Interviewer: What is the target?

Designer: A HEAT repeat domain-containing protein from Gammaproteobacteria, possibly just one domain of it.

Interviewer: These are the starting sequences.

Target: MLKAMYKIFDNCISDFIYEREASDYWYDCAILESTKILKQFNDNDWLLLLSNLKDKSIFWKKRLIECLGDLHNKYELEVILEIIDTSDEDLFVSCVDSLRLLDLTSLNNLQKEKLLLKSQVCLKKASSPVKLVLEEIMKKLM

Binder, a 67-residue minibinder: SSVAEQLAAAAERGDPEGVARLAEEPGVSNSEAFELWVELWLKPDKTPADEEIIDILLEALLRRLDQ

Co-folded model of the target and the binder:
């Protein structure tokens, strides 16, 4: 019996969900394999992922977000919008970073307003590299 | 709205106290307050008063979203 690709993805990232900053091996190697698995997701796999998100840790979500941006499917934005409503500022910045890679024309005015205002709150205390990320998304949304 | 026009005028003249009094008035729609904030955010060569007004409008807009 074939495993759902969702389960394969979950297992694949499971060694990298115990810290905020992942290892060099994640960024050099494992992220590529994890992204390949996401590219094989069918609709059912995405629905399983979405239904399980609320039960996942901040670090699990961060590893997922780091794999997004270049899959060219309708689920990337939906997943990011589900996660971006977080009180963890680092996870929010990771979500914004991935949003810069996506087509945002489907966002309604309320979604854009919330992102802009939350980005401004983060911008006031951000480091220089984080400021550039936040300013880019804000200009794109304006 | 007349209150929205007064808010915009207070921002244009660099009056943070005037903006603070007017930003949450019911006569100012959420859209009007947000558009003013965007206009100021995009303004080149902002003064310290512009920056203070941006902060006041941000706090008002966040409170409006919580309602």
């Amino acid at each position: 019996m074939l495993k759902a690709m969702y389960k394969i993805f979950d297992n694949c990232i499971s060694d990298f969900i115990y810290e905020r900053e992942a290892s060099d091996y994640w960024y050099d190697c494992a992220i590529l394999e994890s992204t390949k698995i996401l590219k094989q997701f069918n609709d059912n796999d995405w629905l399983l992922l979405l239904s399980n998100l609320k039960d996942k840790s901040i670090f699990w979500k961060k590893r997922l977000i780091e794999c997004l941006g270049d899959l060219h499917n309708k689920y990337e934005l939906e997943v990011i919008l589900e996660i971006i409503d977080t009180s963890d500022e680092d996870l929010f910045v990771s979500c914004v970073d991935s949003l810069r890679l996506l087509d945002l024309t489907s966002l309604n005015n309320l979604q854009k307003e919330k992102l802009l205002l939350k980005s401004q709150v983060c911008l006031k205390k951000a480091s220089s590299p984080v400021k550039l990320v936040l300013e880019e998304i804000m200009k794109k949304l304006m | 709205s007349s209150v929205a026009e007064q808010l915009a005028a207070a921002a244009e003249r660099g009056d943070p106290e005037g903006v603070a009094r007017l930003a949450e008035e019911p006569g100012v729609s959420n859209s009007e307050a947000f558009e003013l904030w965007v206009e100021l955010w995009l303004k080149p060569d902002k003064t310290p008063a512009d920056e203070e007004i941006i902060d006041i409008l941000l706090e008002a807009l966040l409170r409006r979203l919580d309602q």

Where is the site?

Designer: On a largely helical surface at the target's C-terminal end, where leucines and methionines lie among polar and charged residues. The binder's third and fourth helices face it. Every structure and binding effect here is computed, not measured.

Interviewer: What does mutating the binder's Leu65 to Ile, in helix 4, do?

Designer: It is expected to reduce affinity. Both side chains touch the target's Lys114 and Leu117, so the contacts alone don't explain it. Branching nearer the backbone may fit less well.

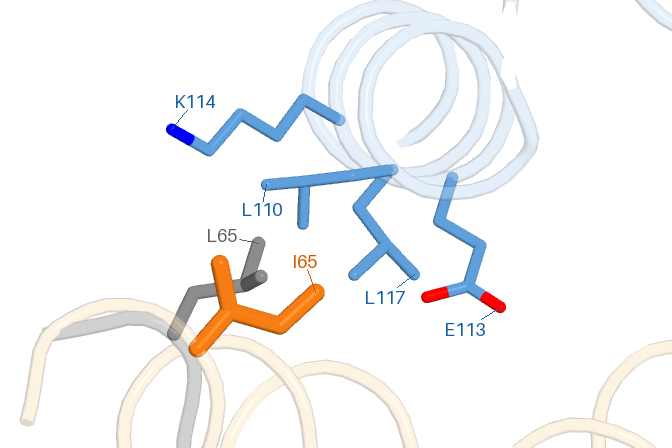
Leu65 to Ile near the target's Lys114 and Leu117, with the old side chain gray, the new one orange and target residues blue. Throughout, dashed lines are the polar contacts of just the one model drawn; the text counts only contacts that most of the models share.

Interviewer: And Trp37 to Phe, in helix 3?

Designer: That should reduce affinity sharply. Tryptophan spans the target's Leu116, Leu117, Gln120, Met138 and Met142, whereas the phenylalanine design has no reliable binding arrangement. The smaller ring probably cannot cover that patch.

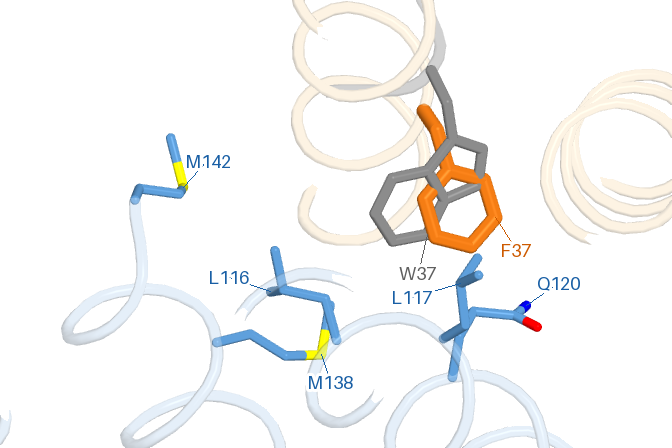
Trp37 to Phe, with the target's Leu116, Leu117, Gln120, Met138 and Met142.

Interviewer: What about Phe34 to Arg, a turn earlier?

Designer: A large reduction in affinity is predicted. Phenylalanine rests against the target's Glu113, Leu116 and Leu117. Arginine gains a salt bridge to Glu113 and a hydrogen bond to Gln120 but leaves Leu117, while the binder's Trp37 shifts off Leu116, Leu117 and Met138. The polar gains apparently cannot repay the lost hydrophobic packing.

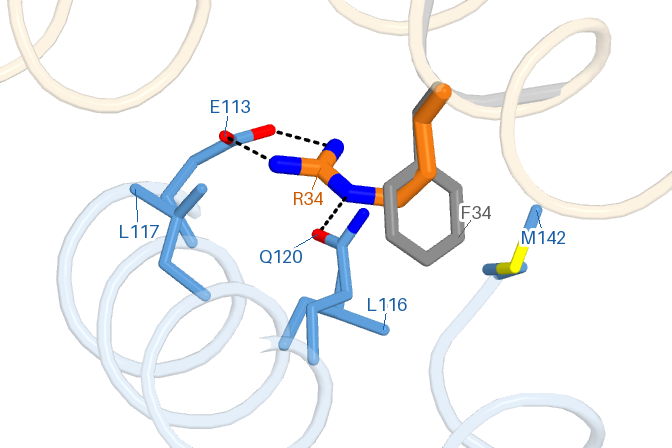
Phe34 to Arg by the target's Glu113, Leu116 and Gln120, with the old binder laid onto the new pose.

Interviewer: Leu58 to Arg, in helix 4?

Designer: This is expected to reduce affinity greatly. Leucine meets the target's Leu117, Gln120 and Val121. With arginine the binder sits differently, and the side chain touches Met142 and hydrogen-bonds to its backbone. The original spot seems unable to house a long, charged residue.

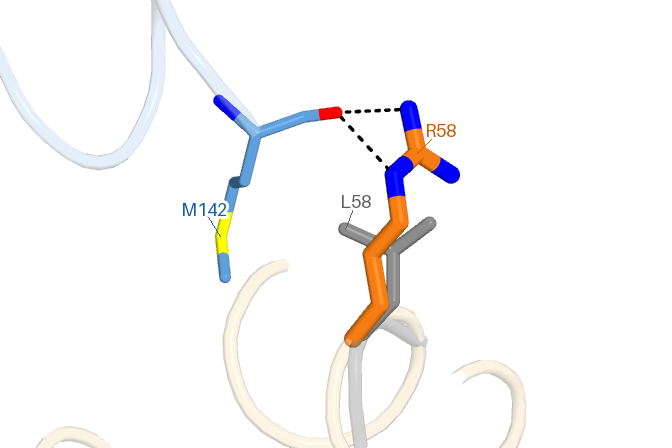
Leu58 to Arg by the target's Met142, with the old binder laid onto the new pose.

Interviewer: How does Leu61 to Ser fare, further along that helix?

Designer: Predicted affinity is much reduced. Leucine lies against the target's Leu117, and with serine the binder cannot be placed with confidence. A small polar group probably leaves that hydrophobic surface uncovered.

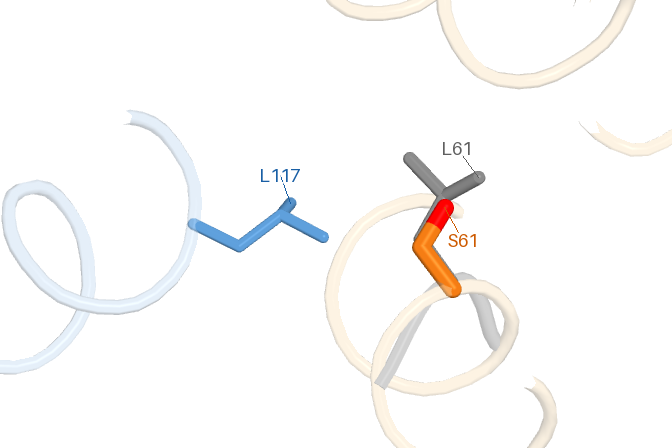
Leu61 to Ser beside the target's Leu117.

Interviewer: And Asp55 to Glu, earlier in the helix?

Designer: That is expected to reduce affinity. Either acid forms a salt bridge with the target's Lys124, so the contacts give no clear reason. The longer, more flexible side chain may cost more to hold in place.

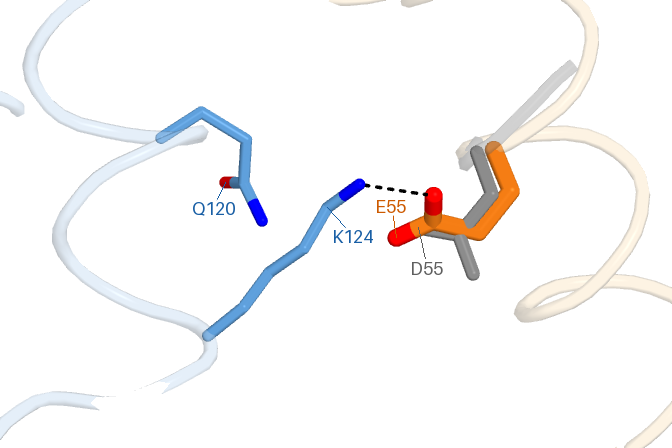
Asp55 to Glu, with the target's Gln120 and Lys124.

Interviewer: What happens with Leu61 to Glu?

Designer: It should reduce affinity severely. No trustworthy complex emerges to replace the one where leucine touches the target's Leu117. Burying a charge against that residue is likely to be costly.

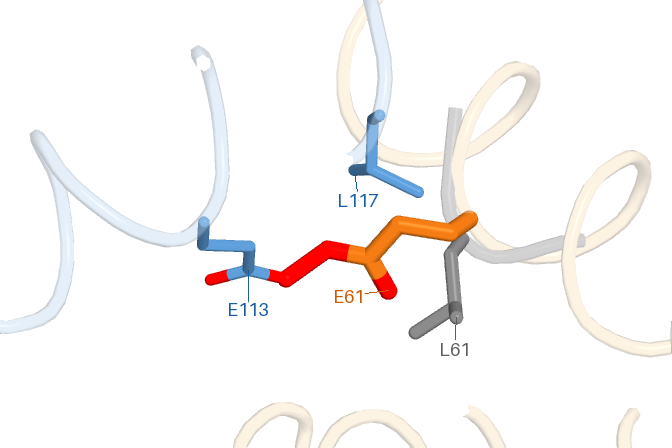
Leu61 to Glu near the target's Glu113 and Leu117.

Interviewer: Asp55 to Val?

Designer: The prediction is greatly reduced affinity. Valine cannot make aspartate's salt bridge to the target's Lys124, and the binder's placement becomes uncertain. This position appears to need a short polar side chain.

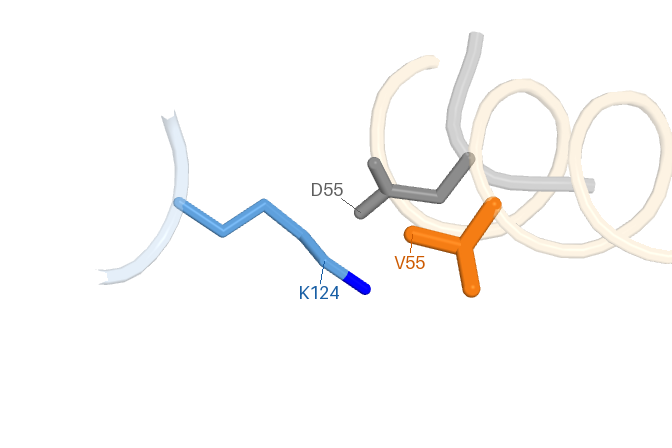
Asp55 to Val beside the target's Lys124.

Interviewer: What about Leu62 to Glu, also in helix 4?

Designer: It is expected to reduce affinity steeply. Leucine only grazes the target's Leu117 and Val121, yet glutamate leaves no dependable pose. Even the rim of this hydrophobic patch may reject a charge.

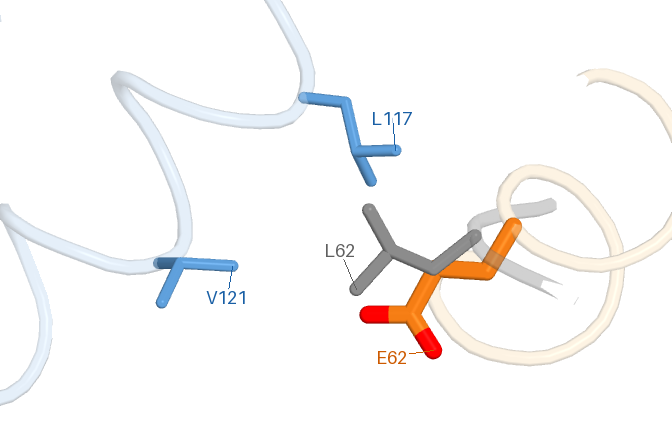
Leu62 to Glu, with the target's Leu117 and Val121.

Interviewer: And Leu58 to Phe?

Designer: Affinity should be heavily reduced. Leucine fits against the target's Leu117, Gln120 and Val121, but the phenylalanine design finds no convincing fit. Since arginine also fares poorly here, bulk is a plausible cause.

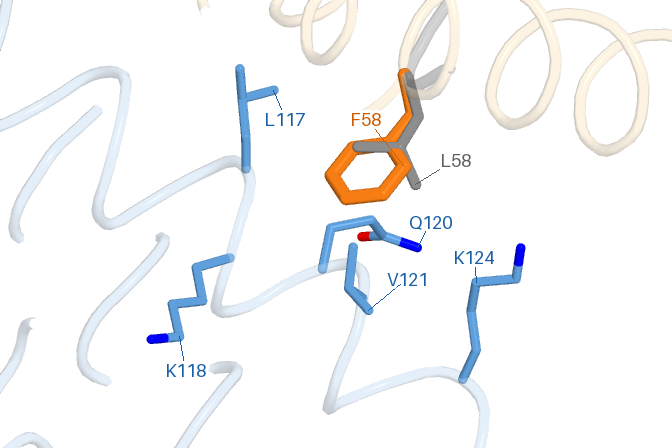
Leu58 to Phe near the target's Leu117, Gln120 and Val121, with the variant laid onto the earlier design's pose.

Interviewer: What does Leu65 to Val do?

Designer: It is predicted to reduce affinity substantially. Leucine reaches the target's Lys114 and Leu117, while valine merely brushes Leu117. It branches early like isoleucine and is shorter too, which may explain the larger penalty.

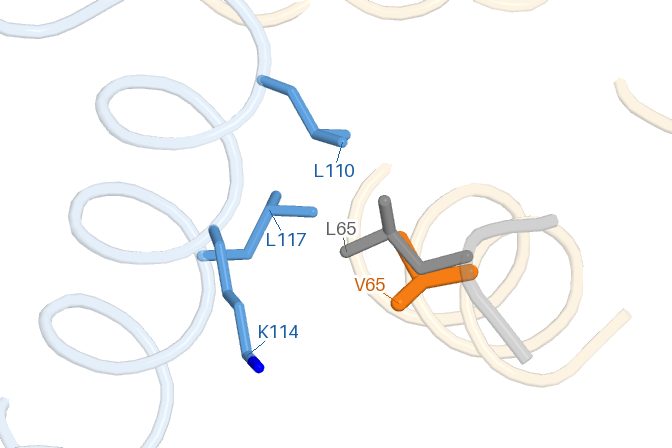
Leu65 to Val, with the target's Leu110, Lys114 and Leu117.

Interviewer: Leu61 to Ile?

Designer: A major reduction in affinity is expected. Leucine's contact with the target's Leu117 gives way to an uncertain pose, although isoleucine is equally large and hydrophobic. Alongside serine and glutamate, this suggests that shape matters here as well as chemistry.

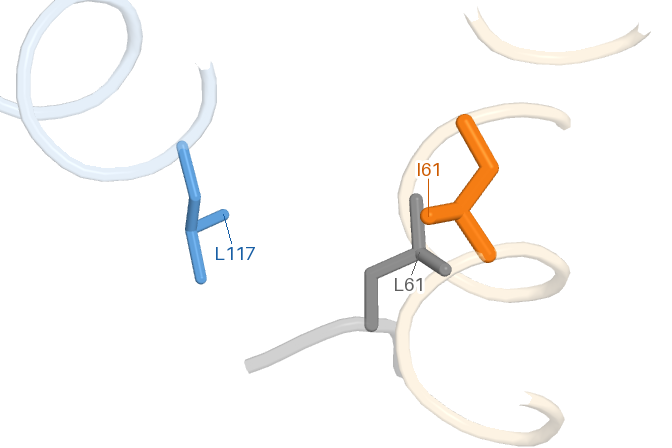
Leu61 to Ile beside the target's Leu117.

Interviewer: How about Leu65 to Phe?

Designer: That should reduce affinity. The ring keeps the target's Leu117 and trades Lys114 for Leu110 and Glu113, while the binder's Leu62 settles against Val121. The added contacts apparently don't make up for losing leucine's fit.

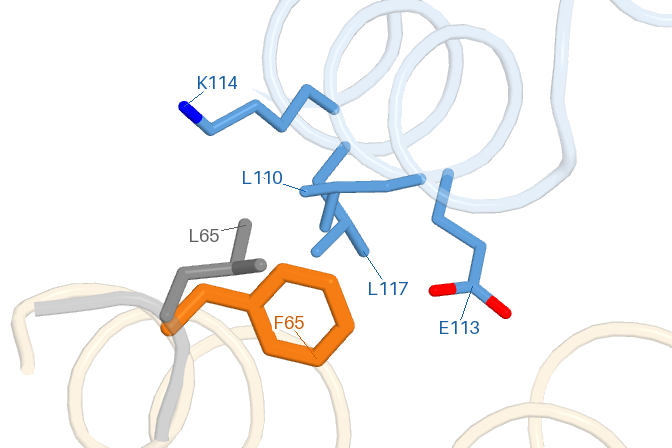
Leu65 to Phe among the target's Leu110, Glu113, Lys114 and Leu117.

Interviewer: And Val38 to Arg, in helix 3?

Designer: It is expected to enhance affinity, so this becomes the best design so far, replacing the starting one. Both residues touch the target's Met142, and the binder's Leu62 now lies against Val121. The contacts don't fully explain the gain. Met142 ends the modelled chain, so its terminal carboxylate might favor a nearby positive charge.

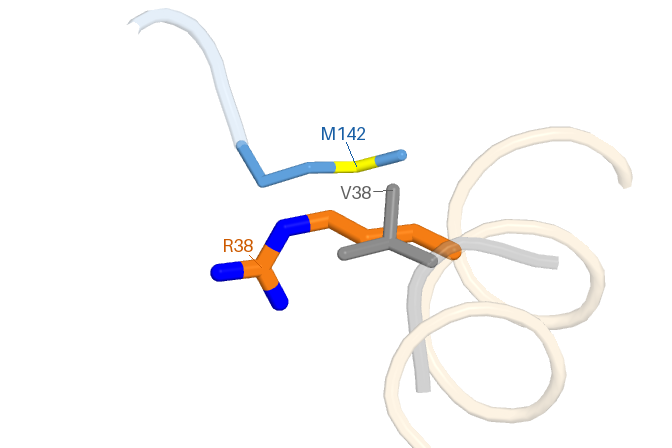
Val38 to Arg beside the target's Met142.

Interviewer: With Arg38 carried forward, what does Leu65 to Val do?

Designer: It is predicted to reduce affinity sharply against the best design so far. Valine keeps the target's Lys114 but loses Leu117, again suggesting too short a reach.

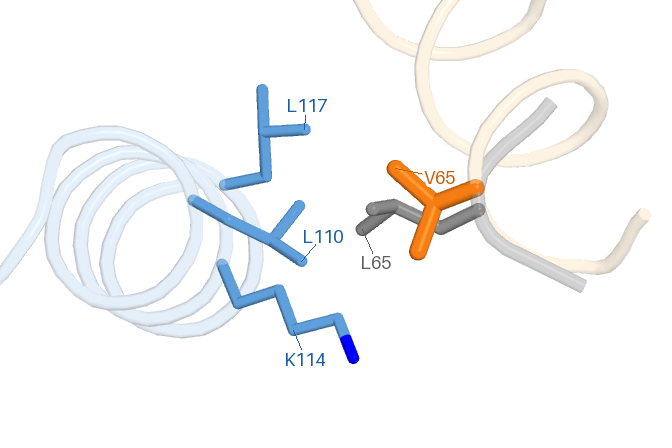
Leu65 to Val, with the target's Leu110, Lys114 and Leu117.

Interviewer: What about Arg38 to Asp?

Designer: That should reduce affinity greatly. Arginine lies along the target's Met142, whereas aspartate yields no credible complex. It offers less hydrocarbon for packing, and the chain's negative end may repel it.

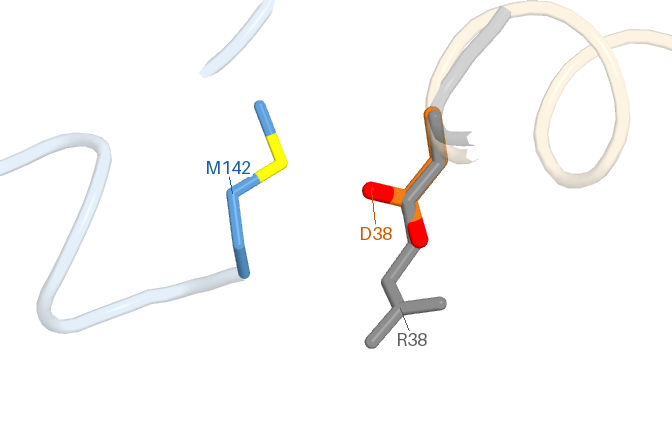
Arg38 to Asp by the target's Met142, with the variant laid onto the earlier design's pose.

Interviewer: And Leu58 to Ala, keeping Arg38?

Designer: This is expected to enhance affinity, and the mutation stays. Alanine gives up the target's Leu117 and Val121, touching only Gln120. The binder's Ile54 now meets Gln120 too, Asp55 hydrogen-bonds to it, and Leu62 reaches Lys118, though Leu65 loses Leu117. A small residue probably lets helix 4 settle better, consistent with the penalties for arginine and phenylalanine.

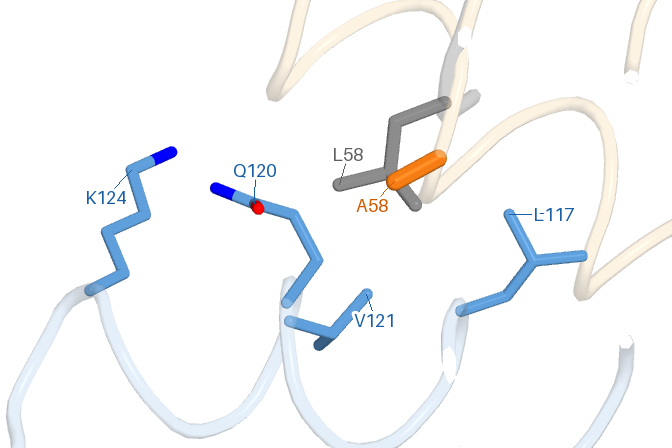
Leu58 to Ala, with the target's Leu117, Gln120, Val121 and Lys124.

Interviewer: Which design is best overall?

Designer: The one combining Val38 to Arg with Leu58 to Ala. Its interface is confidently modelled, and it is expected to bind more tightly than the starting design.

Its sequence: SSVAEQLAAAAERGDPEGVARLAEEPGVSNSEAFELWRELWLKPDKTPADEEIIDILAEALLRRLDQ

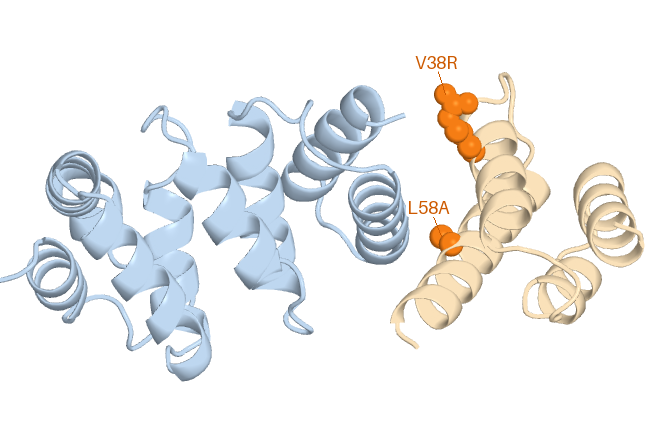
The whole final complex, with the target pale blue, the binder pale orange and the mutated Arg38 and Ala58 side chains as orange spheres.

Interviewer: So what does this target want from a binder?

Designer: The predictions favor hydrophobic cover for the target's Leu116, Leu117, Val121, Met138 and Met142, supplied chiefly by the binder's Phe34, Trp37, Leu61 and Leu62. Leu65 suits the edge by the target's Leu110 and Lys114. Position 38 prefers arginine beside Met142, and position 58 a small residue facing Gln120.

Around that core, the binder's Trp41 and Asp55 hydrogen-bond to the target's Gln120, and Glu59 takes over the salt bridge to Lys124, though Trp41 and Glu59 are untested by mutation.

The predictions disfavor charge at binder positions 34, 61 and 62, a smaller ring at 37, aspartate at 38, glutamate or valine at 55, and bulk at 58. Even hydrophobic substitutes for leucine at 61 and 65 are expected to reduce affinity.